Target, an NYN domain-containing protein from Actinomycetota (possibly a single domain of it): MPRRPARRAATPASQPPDASTQRTVLVDAENVRRSIWPNIPGDELVALSEDWAREHEVDVVVVFEREGETADEWLIREAARFSPYWLVTSDRELRELAGRGAERVIGGGSFARELLKRR

Starting binder, a 122-residue nanobody, numbered sequentially like the target: QVQLQESGGGLVQAGGSLRLSCAASGTIFSRWSSGWYRQAPGKERELVASIGLGFGTNYADSVKGRFTISRDNAKNTVYLQMNSLKPEDTAVYYCAVSRSAFIDDESSAAYWGQGTQVTVSS

Folding the sequences together gives this model.
């Protein structure tokens, strides 16, 4: 969900993330959001992932499909730039292709349930 | 805390150019996707341009060919070069970032700056 500049909006209490001192968690957005019913709205997935990452002192990047490029294609190409990284997906092919360089691979459903405990 | 500081706005004649800058502390733009939104009086905020972590860009149809988004990771700065400005471009322009790898109509930005006013006179 986009944030608006508003007088009453609370400034996040979290510290800004320190560059490259933490794991980056790469999230296959469609795999995670569709792993649970009702599906998690995209904006909500980003917000929940950010809150989770802050609490666990990691970075997070949430990858959606975009025009001309699937999340899988992006992750296969770009994941190594984020080493050390964890990959979140249950897609078998993606785990084999992008997960090979990952320090850890987490299932999409497991991650979705972890995020939703925080609602 | 993510802090974004826009600059470069102002008053310009139609046909002119402006370059907006968005500076942030740390390495925000190398690890967050970014973009520019604008909001004219009485209108909804709209995405103008975005640049993803993999160097892909996206532009609103109304600005294609006239505006260029770019990123300098060493300076932790994102730019919006605005050429051939029209009165319809008059708005407050907001720099924005997201933990989504890319910002588009379906992926929203998480944080915005305070905005900078751009006014294009006839």
């Amino acid at each position: 969900m986009p944030r608006r500049p508003a007088r009453r909006a609370a400034t996040p209490a979290s510290q800004p993330p320190d560059a490259s001192t933490q794991r980056t968690v790469l999230v296959d957005a469609e795999n995670v959001r569709r792993s649970i019913w009702p599906n998690i709205p995209g904006d909500e997935l980003v917000a929940l992932s950010e809150d989770w990452a802050r609490e666990h002192e990691v970075d997070v990047v949430v990858v959606f499909e975009r025009e001309g490029e699937t999340a899988d294609e992006w992750l296969i190409r770009e994941a190594a730039r984020f080493s050390p990284y964890w990959l979140v997906t249950s897609d078998r092919e993606l785990r084999e292709l992008a997960g090979r360089g990952a320090e850890r691979v987490i299932g999409g459903g497991s991650f979705a349930r972890e995020l939703l405990k925080r609602r | 805390q993510v802090q974004l500081q826009e600059s470069g706005g102002g008053l310009v004649q139609a046909g002119g150019s402006l370059r907006l800058s968005c500076a942030a502390s740390g390495t925000i733009f190398s690890r967050w996707s970014s973009g520019w939104y604008r909001q004219a009086p009485g209108k909804e905020r709209e995405l103008v341009a975005s640049i993803g972590l993999g160097f892909g860009t996206n532009y609103a149809d109304s600005v294609k060919g006239r505006f260029t988004i770019s990123r300098d990771n060493a300076k932790n700065t994102v730019y919006l070069q605005m050429n051939s400005l029209k009165p319809e471009d008059t708005a407050v322009y907001y720099c924005a970032v997201s933990r989504s790898a890319f910002i588009d109509d379906e992926s929203s930005a998480a944080y915005w700056g305070q905005g900078t006013q751009v006014t294009v006179s006839s």

The site centered on a target strand running from Asp59 to Val63, the loop after it, and a helix bearing Asp43 and Glu50. The nanobody's CDR3 paired backbone to backbone with the strand, with further contacts from CDR1 and CDR2. All structures and outcomes here are model predictions, unverified by measurement. Each trial mutated the incumbent, the best design up to that point, and was compared with it.

## Trial 1: Phe102→Glu

Phe102→Glu, in CDR3, was flagged as probably binding far more loosely than the incumbent. The phenyl ring had rested against target Arg66. Glutamate might have paired with that arginine, but no reliable complex emerged, suggesting that opposite charge could not replace the ring's broad surface.

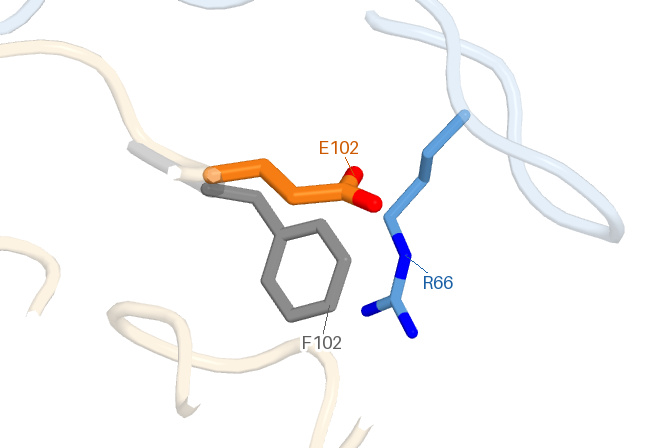
Phe102→Glu overlaid on the incumbent's pose near target Arg66, with the old side chain gray, the new one orange and target residues blue. These views use one predicted model apiece and draw its polar contacts as dashes; the discussion ignores those that don't recur across predictions.

## Trial 2: Arg99→Gln

Relative to the incumbent, Arg99→Gln seemed to strongly disfavor complex formation. This CDR3 arginine had formed a salt bridge with target Asp59, lain against Glu50 and Val60, and hydrogen-bonded through its backbone to Val62. Shorter, neutral glutamine could not supply the salt bridge, a likely reason its placement became uncertain.

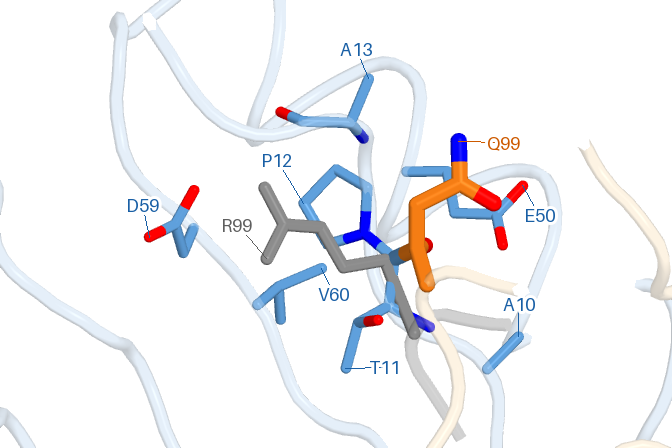
Arg99→Gln, with target residues including Glu50, Asp59 and Val60.

## Trial 3: Ser108→Asp

For this binder, Ser108→Asp was predicted to hinder binding severely. The CDR3 serine had hydrogen-bonded to target Asp43 through both backbone and side chain. The variant had no dependable pose, plausibly because it set one negative charge beside another.

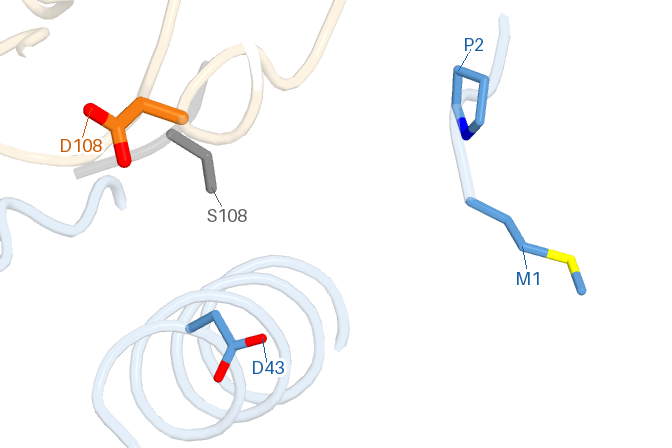
Ser108→Asp, with target Met1, Pro2 and Asp43.

## Trial 4: Ala101→Pro

As a result of Ala101→Pro, predicted affinity fell sharply. The CDR3 alanine had touched target Val63 and Trp74 and shared a backbone hydrogen bond with Val62. Proline lacks an amide hydrogen and restricts the backbone, which probably spoiled the strand pairing; no convincing complex remained.

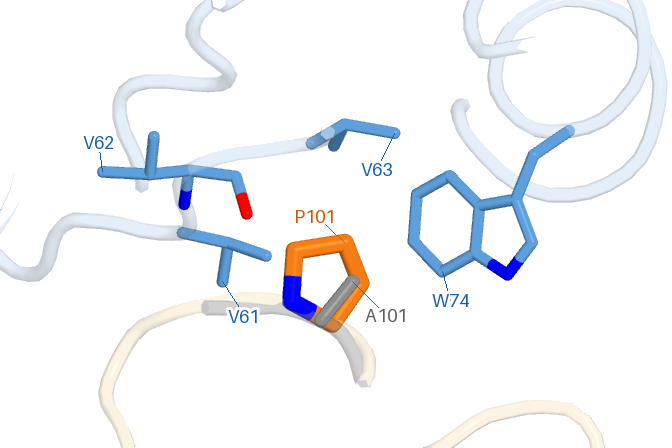
Ala101→Pro overlaid on the incumbent's pose, with target Val61, Val62, Val63 and Trp74.

## Trial 5: Arg31→Ser

Arg31→Ser, in CDR1, registered as probably much looser than the incumbent. The arginine had made a hydrogen bond to target Thr24 and a second salt bridge to Asp59. Serine offered neither the reach nor the charge, which may explain why the binder could not be placed with confidence.

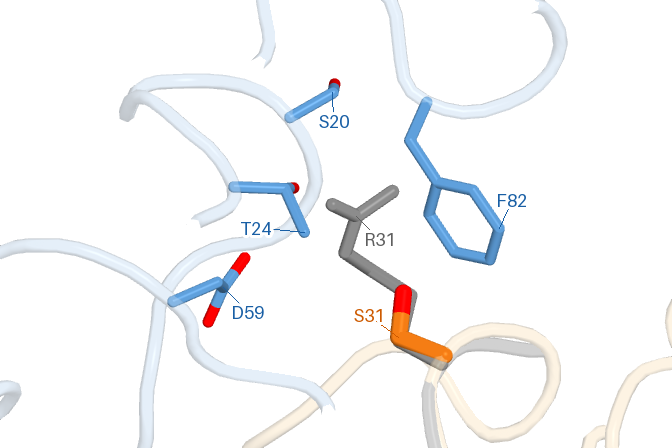
Arg31→Ser overlaid on the incumbent's pose, with target Ser20, Thr24, Asp59 and Phe82.

## Trial 6: Ser108→Ala

Ser108→Ala seemed to disfavor complex formation relative to the incumbent, though less severely than aspartate had. Alanine removed the hydroxyl that bonded to target Asp43 and offered little surface in exchange, but added no repelling charge. Its pose was also uncertain, so this explanation remained an inference.

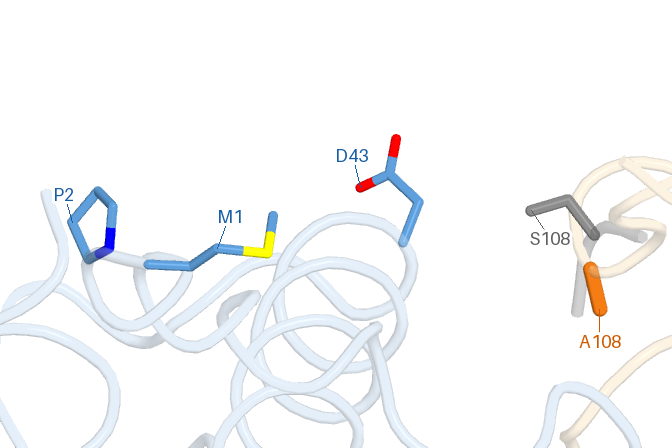
Ser108→Ala, with target Met1, Pro2 and Asp43.

## Trial 7: Trp32→Asn

Trp32→Asn was expected to be a major hindrance to binding. The CDR1 tryptophan had leaned on target Glu50, and the variant yielded no trustworthy pose. Small, polar asparagine presumably could not cover the same surface, although the ring may also have supported the binder's own loops.

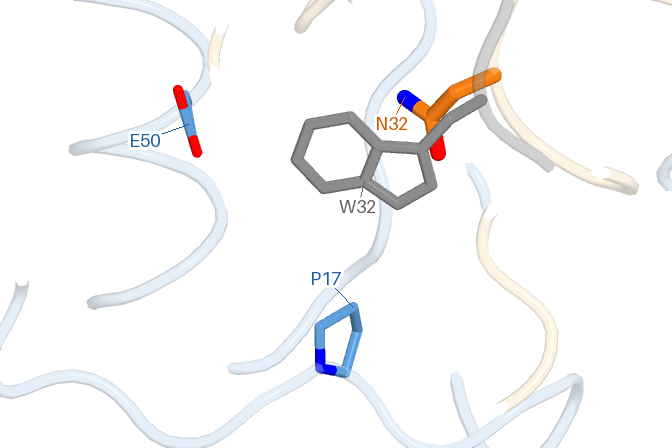
Trp32→Asn overlaid on the incumbent's pose, with target Pro17 and Glu50.

## Trial 8: Ala110→Leu

With Ala110→Leu, predicted affinity rose substantially. The CDR3 alanine had made no lasting target contact, whereas leucine reached Val46, Ala47 and Glu50, apparently covering a largely nonpolar patch on the target helix. The pose shifted, adding a salt bridge from binder Arg99 to target Glu50 and a hydrogen bond from binder Tyr111 to target Arg54. This variant became the incumbent.

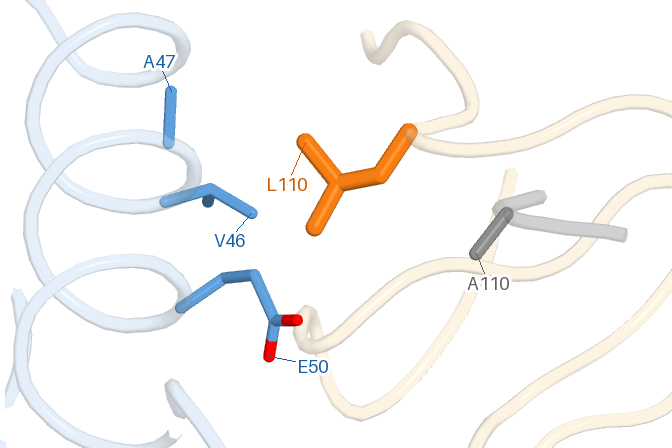
Ala110→Leu, with target Val46, Ala47 and Glu50.

## Trial 9: Ser100→Tyr

Ser100→Tyr was flagged as probably far looser than the new incumbent. The serine had sat against target Phe64, between the two CDR3 residues that paired with Val62. No reliable pose was found with tyrosine, perhaps because its ring crowded this closely fitted segment.

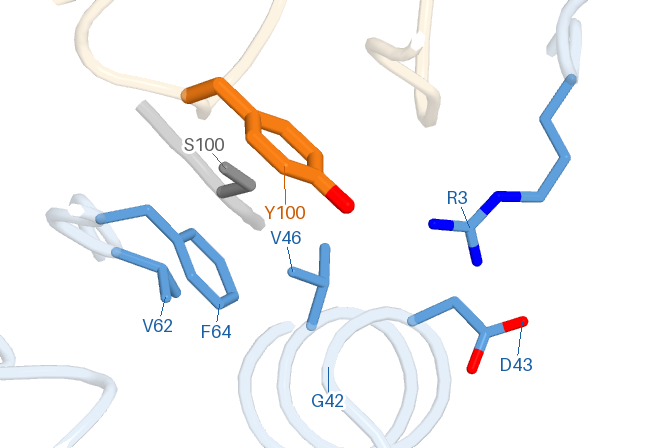
Ser100→Tyr, with target residues including Asp43, Val46, Val62 and Phe64.

## Trial 10: Phe102→Asp

Against the incumbent, Phe102→Asp appeared strongly unfavorable to complex formation. The ring's contact with target Arg66 gave way to an unresolved arrangement. As with glutamate, a carboxylate seemed a poor substitute for a flat face on which arginine could lie.

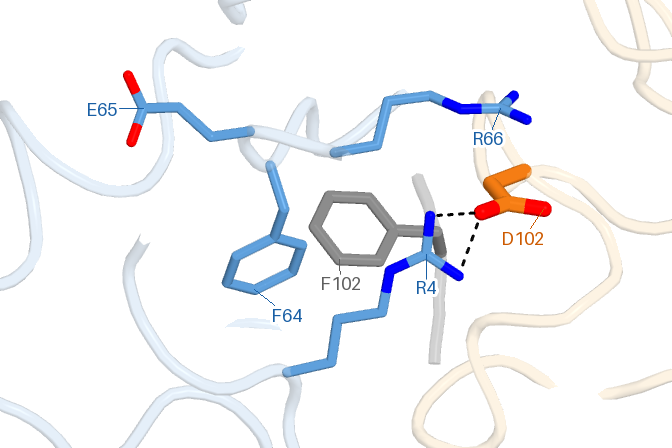
Phe102→Asp, with target Arg4, Phe64, Glu65 and Arg66.

## Trial 11: Phe102→Glu

Phe102→Glu, now tested alongside Leu110, was again predicted to hinder binding greatly. The ring on target Arg66 was removed and the pose became unreliable. The added grip on the helix evidently did not compensate.

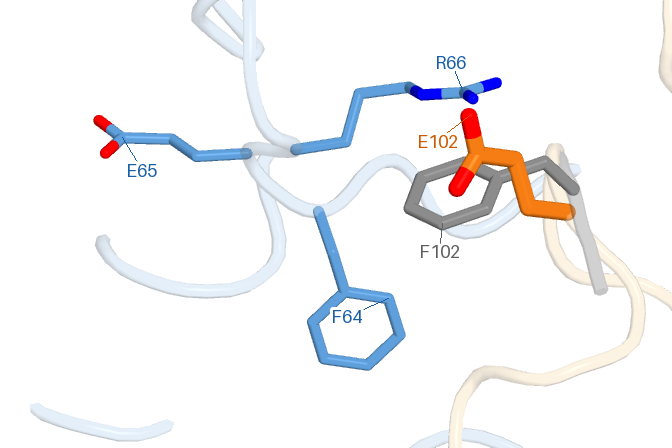
Phe102→Glu overlaid on the incumbent's pose, with target Phe64, Glu65 and Arg66.

## Trial 12: Phe102→Ser

Following Phe102→Ser, computed affinity dropped steeply. Serine left little side chain to meet target Arg66, and no credible complex formed. Because serine is neutral, the result pointed to loss of the ring, rather than negative charge alone, as the shared problem at this position.

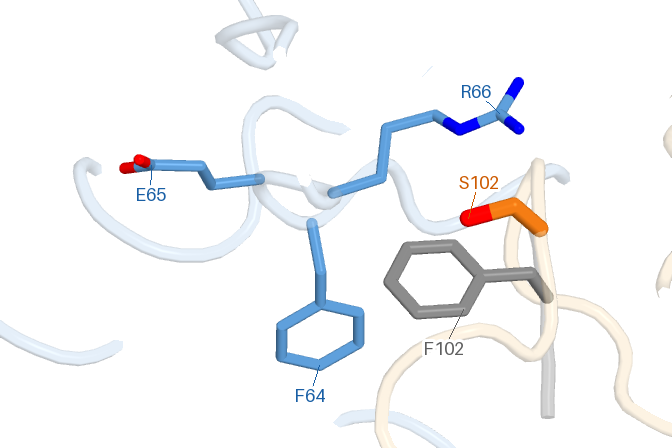
Phe102→Ser, with target Phe64, Glu65 and Arg66.

## Trial 13: Arg99→Leu

Arg99→Leu came out as probably much looser than the incumbent. By then the arginine bridged both target Glu50 and Asp59 and hydrogen-bonded to the Val60 backbone, besides pairing with Val62. Leucine kept hydrocarbon bulk but gave no settled pose. Together with glutamine, it suggested that this acidic spot required a long, positive side chain.

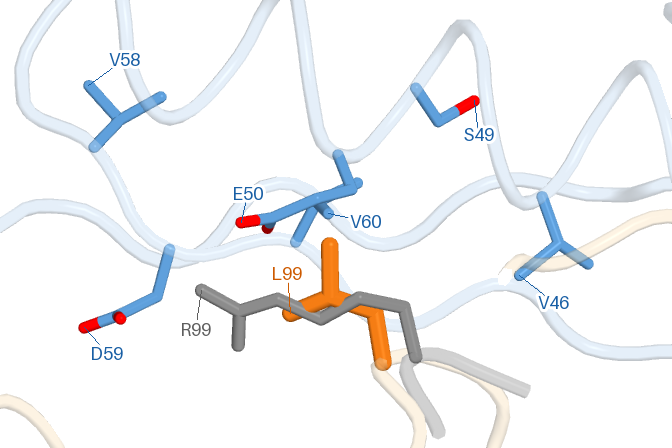
Arg99→Leu overlaid on the incumbent's pose, with target residues including Glu50, Asp59 and Val60.

## Trial 14: Asp105→Arg

Relative to the incumbent, Asp105→Arg seemed to strongly favor complex formation. The pose shifted, but neither residue at this CDR3 position touched the target consistently, so contacts did not explain the gain. The charge reversal may have eased repulsion from the acidic site or altered the loop's shape. Arg105 was carried forward with Leu110.

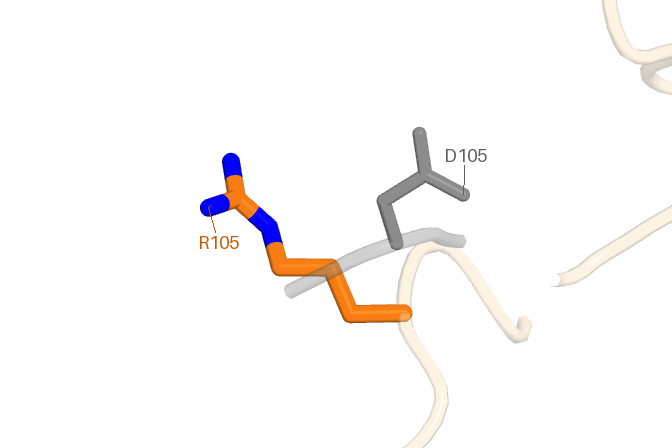
Asp105→Arg, with no target residue close enough to be drawn.

## Trial 15: Phe102→Asn

For this binder, Phe102→Asn was predicted to hinder binding, though less than the earlier replacements had in their backgrounds. Asparagine still lay against target Arg66, perhaps because its flat amide partly imitated the ring. In the shifted pose, binder Asp104 gained a salt bridge to Arg66, while binder Tyr111 lost its hydrogen bond and packing with target Glu50. Phenylalanine was retained.

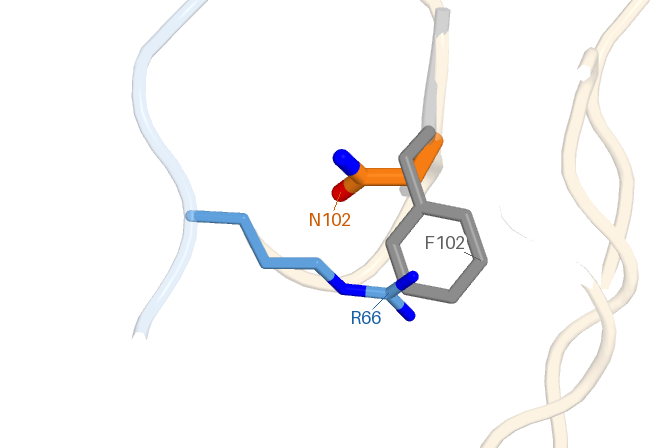
Phe102→Asn, with target Arg66.

## Trial 16: Ser108→Tyr

As a result of Ser108→Tyr, predicted affinity increased. In the incumbent, the serine now only grazed target Asp43 and Val46. Tyrosine settled against Gly42, Asp43, Val46 and Phe64, supplying a broad surface that alanine and aspartate had lacked.

The pose moved, and again binder Asp104 gained the salt bridge to target Arg66 while binder Tyr111 lost its Glu50 contacts. That exchange had also accompanied the setback in trial 15, so the new packing was the likelier source of the gain. Tyr108 joined the incumbent.

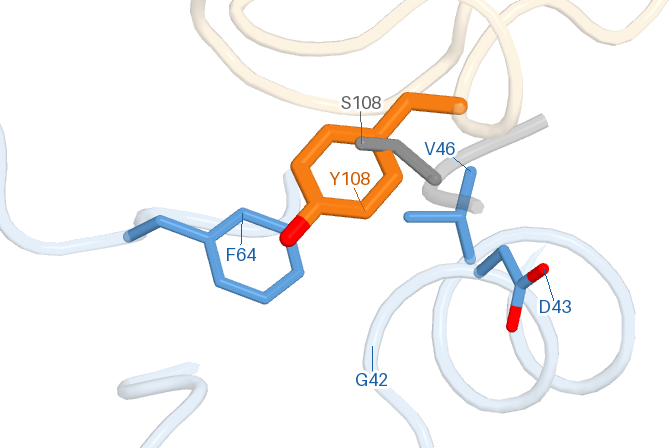
Ser108→Tyr, with target Gly42, Asp43, Val46 and Phe64.

## Trial 17: Ala109→Gln

Ala109→Gln was flagged as probably far looser than the incumbent. The alanine had no persistent target contact and the variant had no reliable pose, leaving the loss unexplained by contacts. A longer side chain may have disturbed CDR3 between Tyr108 and Leu110.

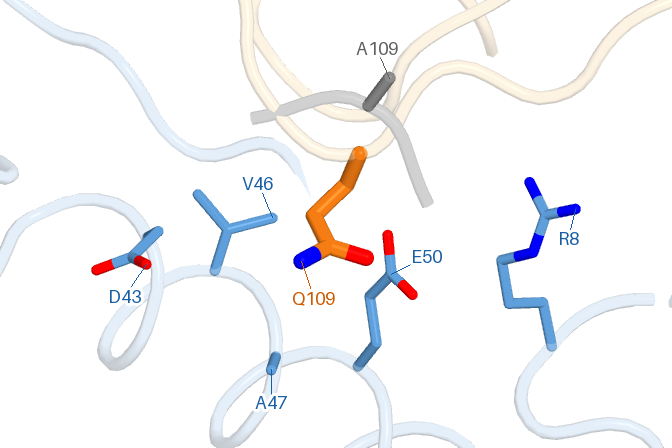
Ala109→Gln, with target residues including Asp43, Val46, Ala47 and Glu50.

## Final design and site preferences

The best design combined Asp105→Arg, Ser108→Tyr and Ala110→Leu. It had a confidently modelled interface and was predicted to bind far better than the starting nanobody.

Final sequence: QVQLQESGGGLVQAGGSLRLSCAASGTIFSRWSSGWYRQAPGKERELVASIGLGFGTNYADSVKGRFTISRDNAKNTVYLQMNSLKPEDTAVYYCAVSRSAFIDRESYALYWGQGTQVTVSS

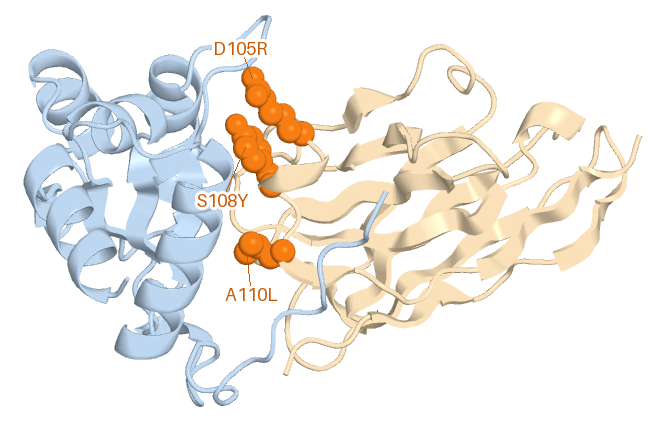
The final complex, with the target pale blue, the binder pale orange and the side chains that differ from the start as orange spheres.

The predictions favored a CDR3 paired with target Val62 through the backbones of binder residues 99 and 101, with small side chains at 100 and 101. They favored arginines at binder positions 31 and 99, both meeting target Asp59 and the latter also Glu50. Aromatic rings were preferred at binder position 32, against target Glu50, and at 102, against target Arg66. Binder Leu53, which rested on target Val61 and Phe82, was never varied.

The modelled gains came from covering the target helix around Val46 with large side chains, tyrosine at 108 and leucine at 110, and from arginine at 105, which acted without steady contact. The predictions argued against removing the arginines at 31 and 99, exchanging the rings at 32 and 102 for smaller polar or acidic groups, placing an acid beside target Asp43, putting proline in the paired segment, or adding bulk at binder positions 100 and 109.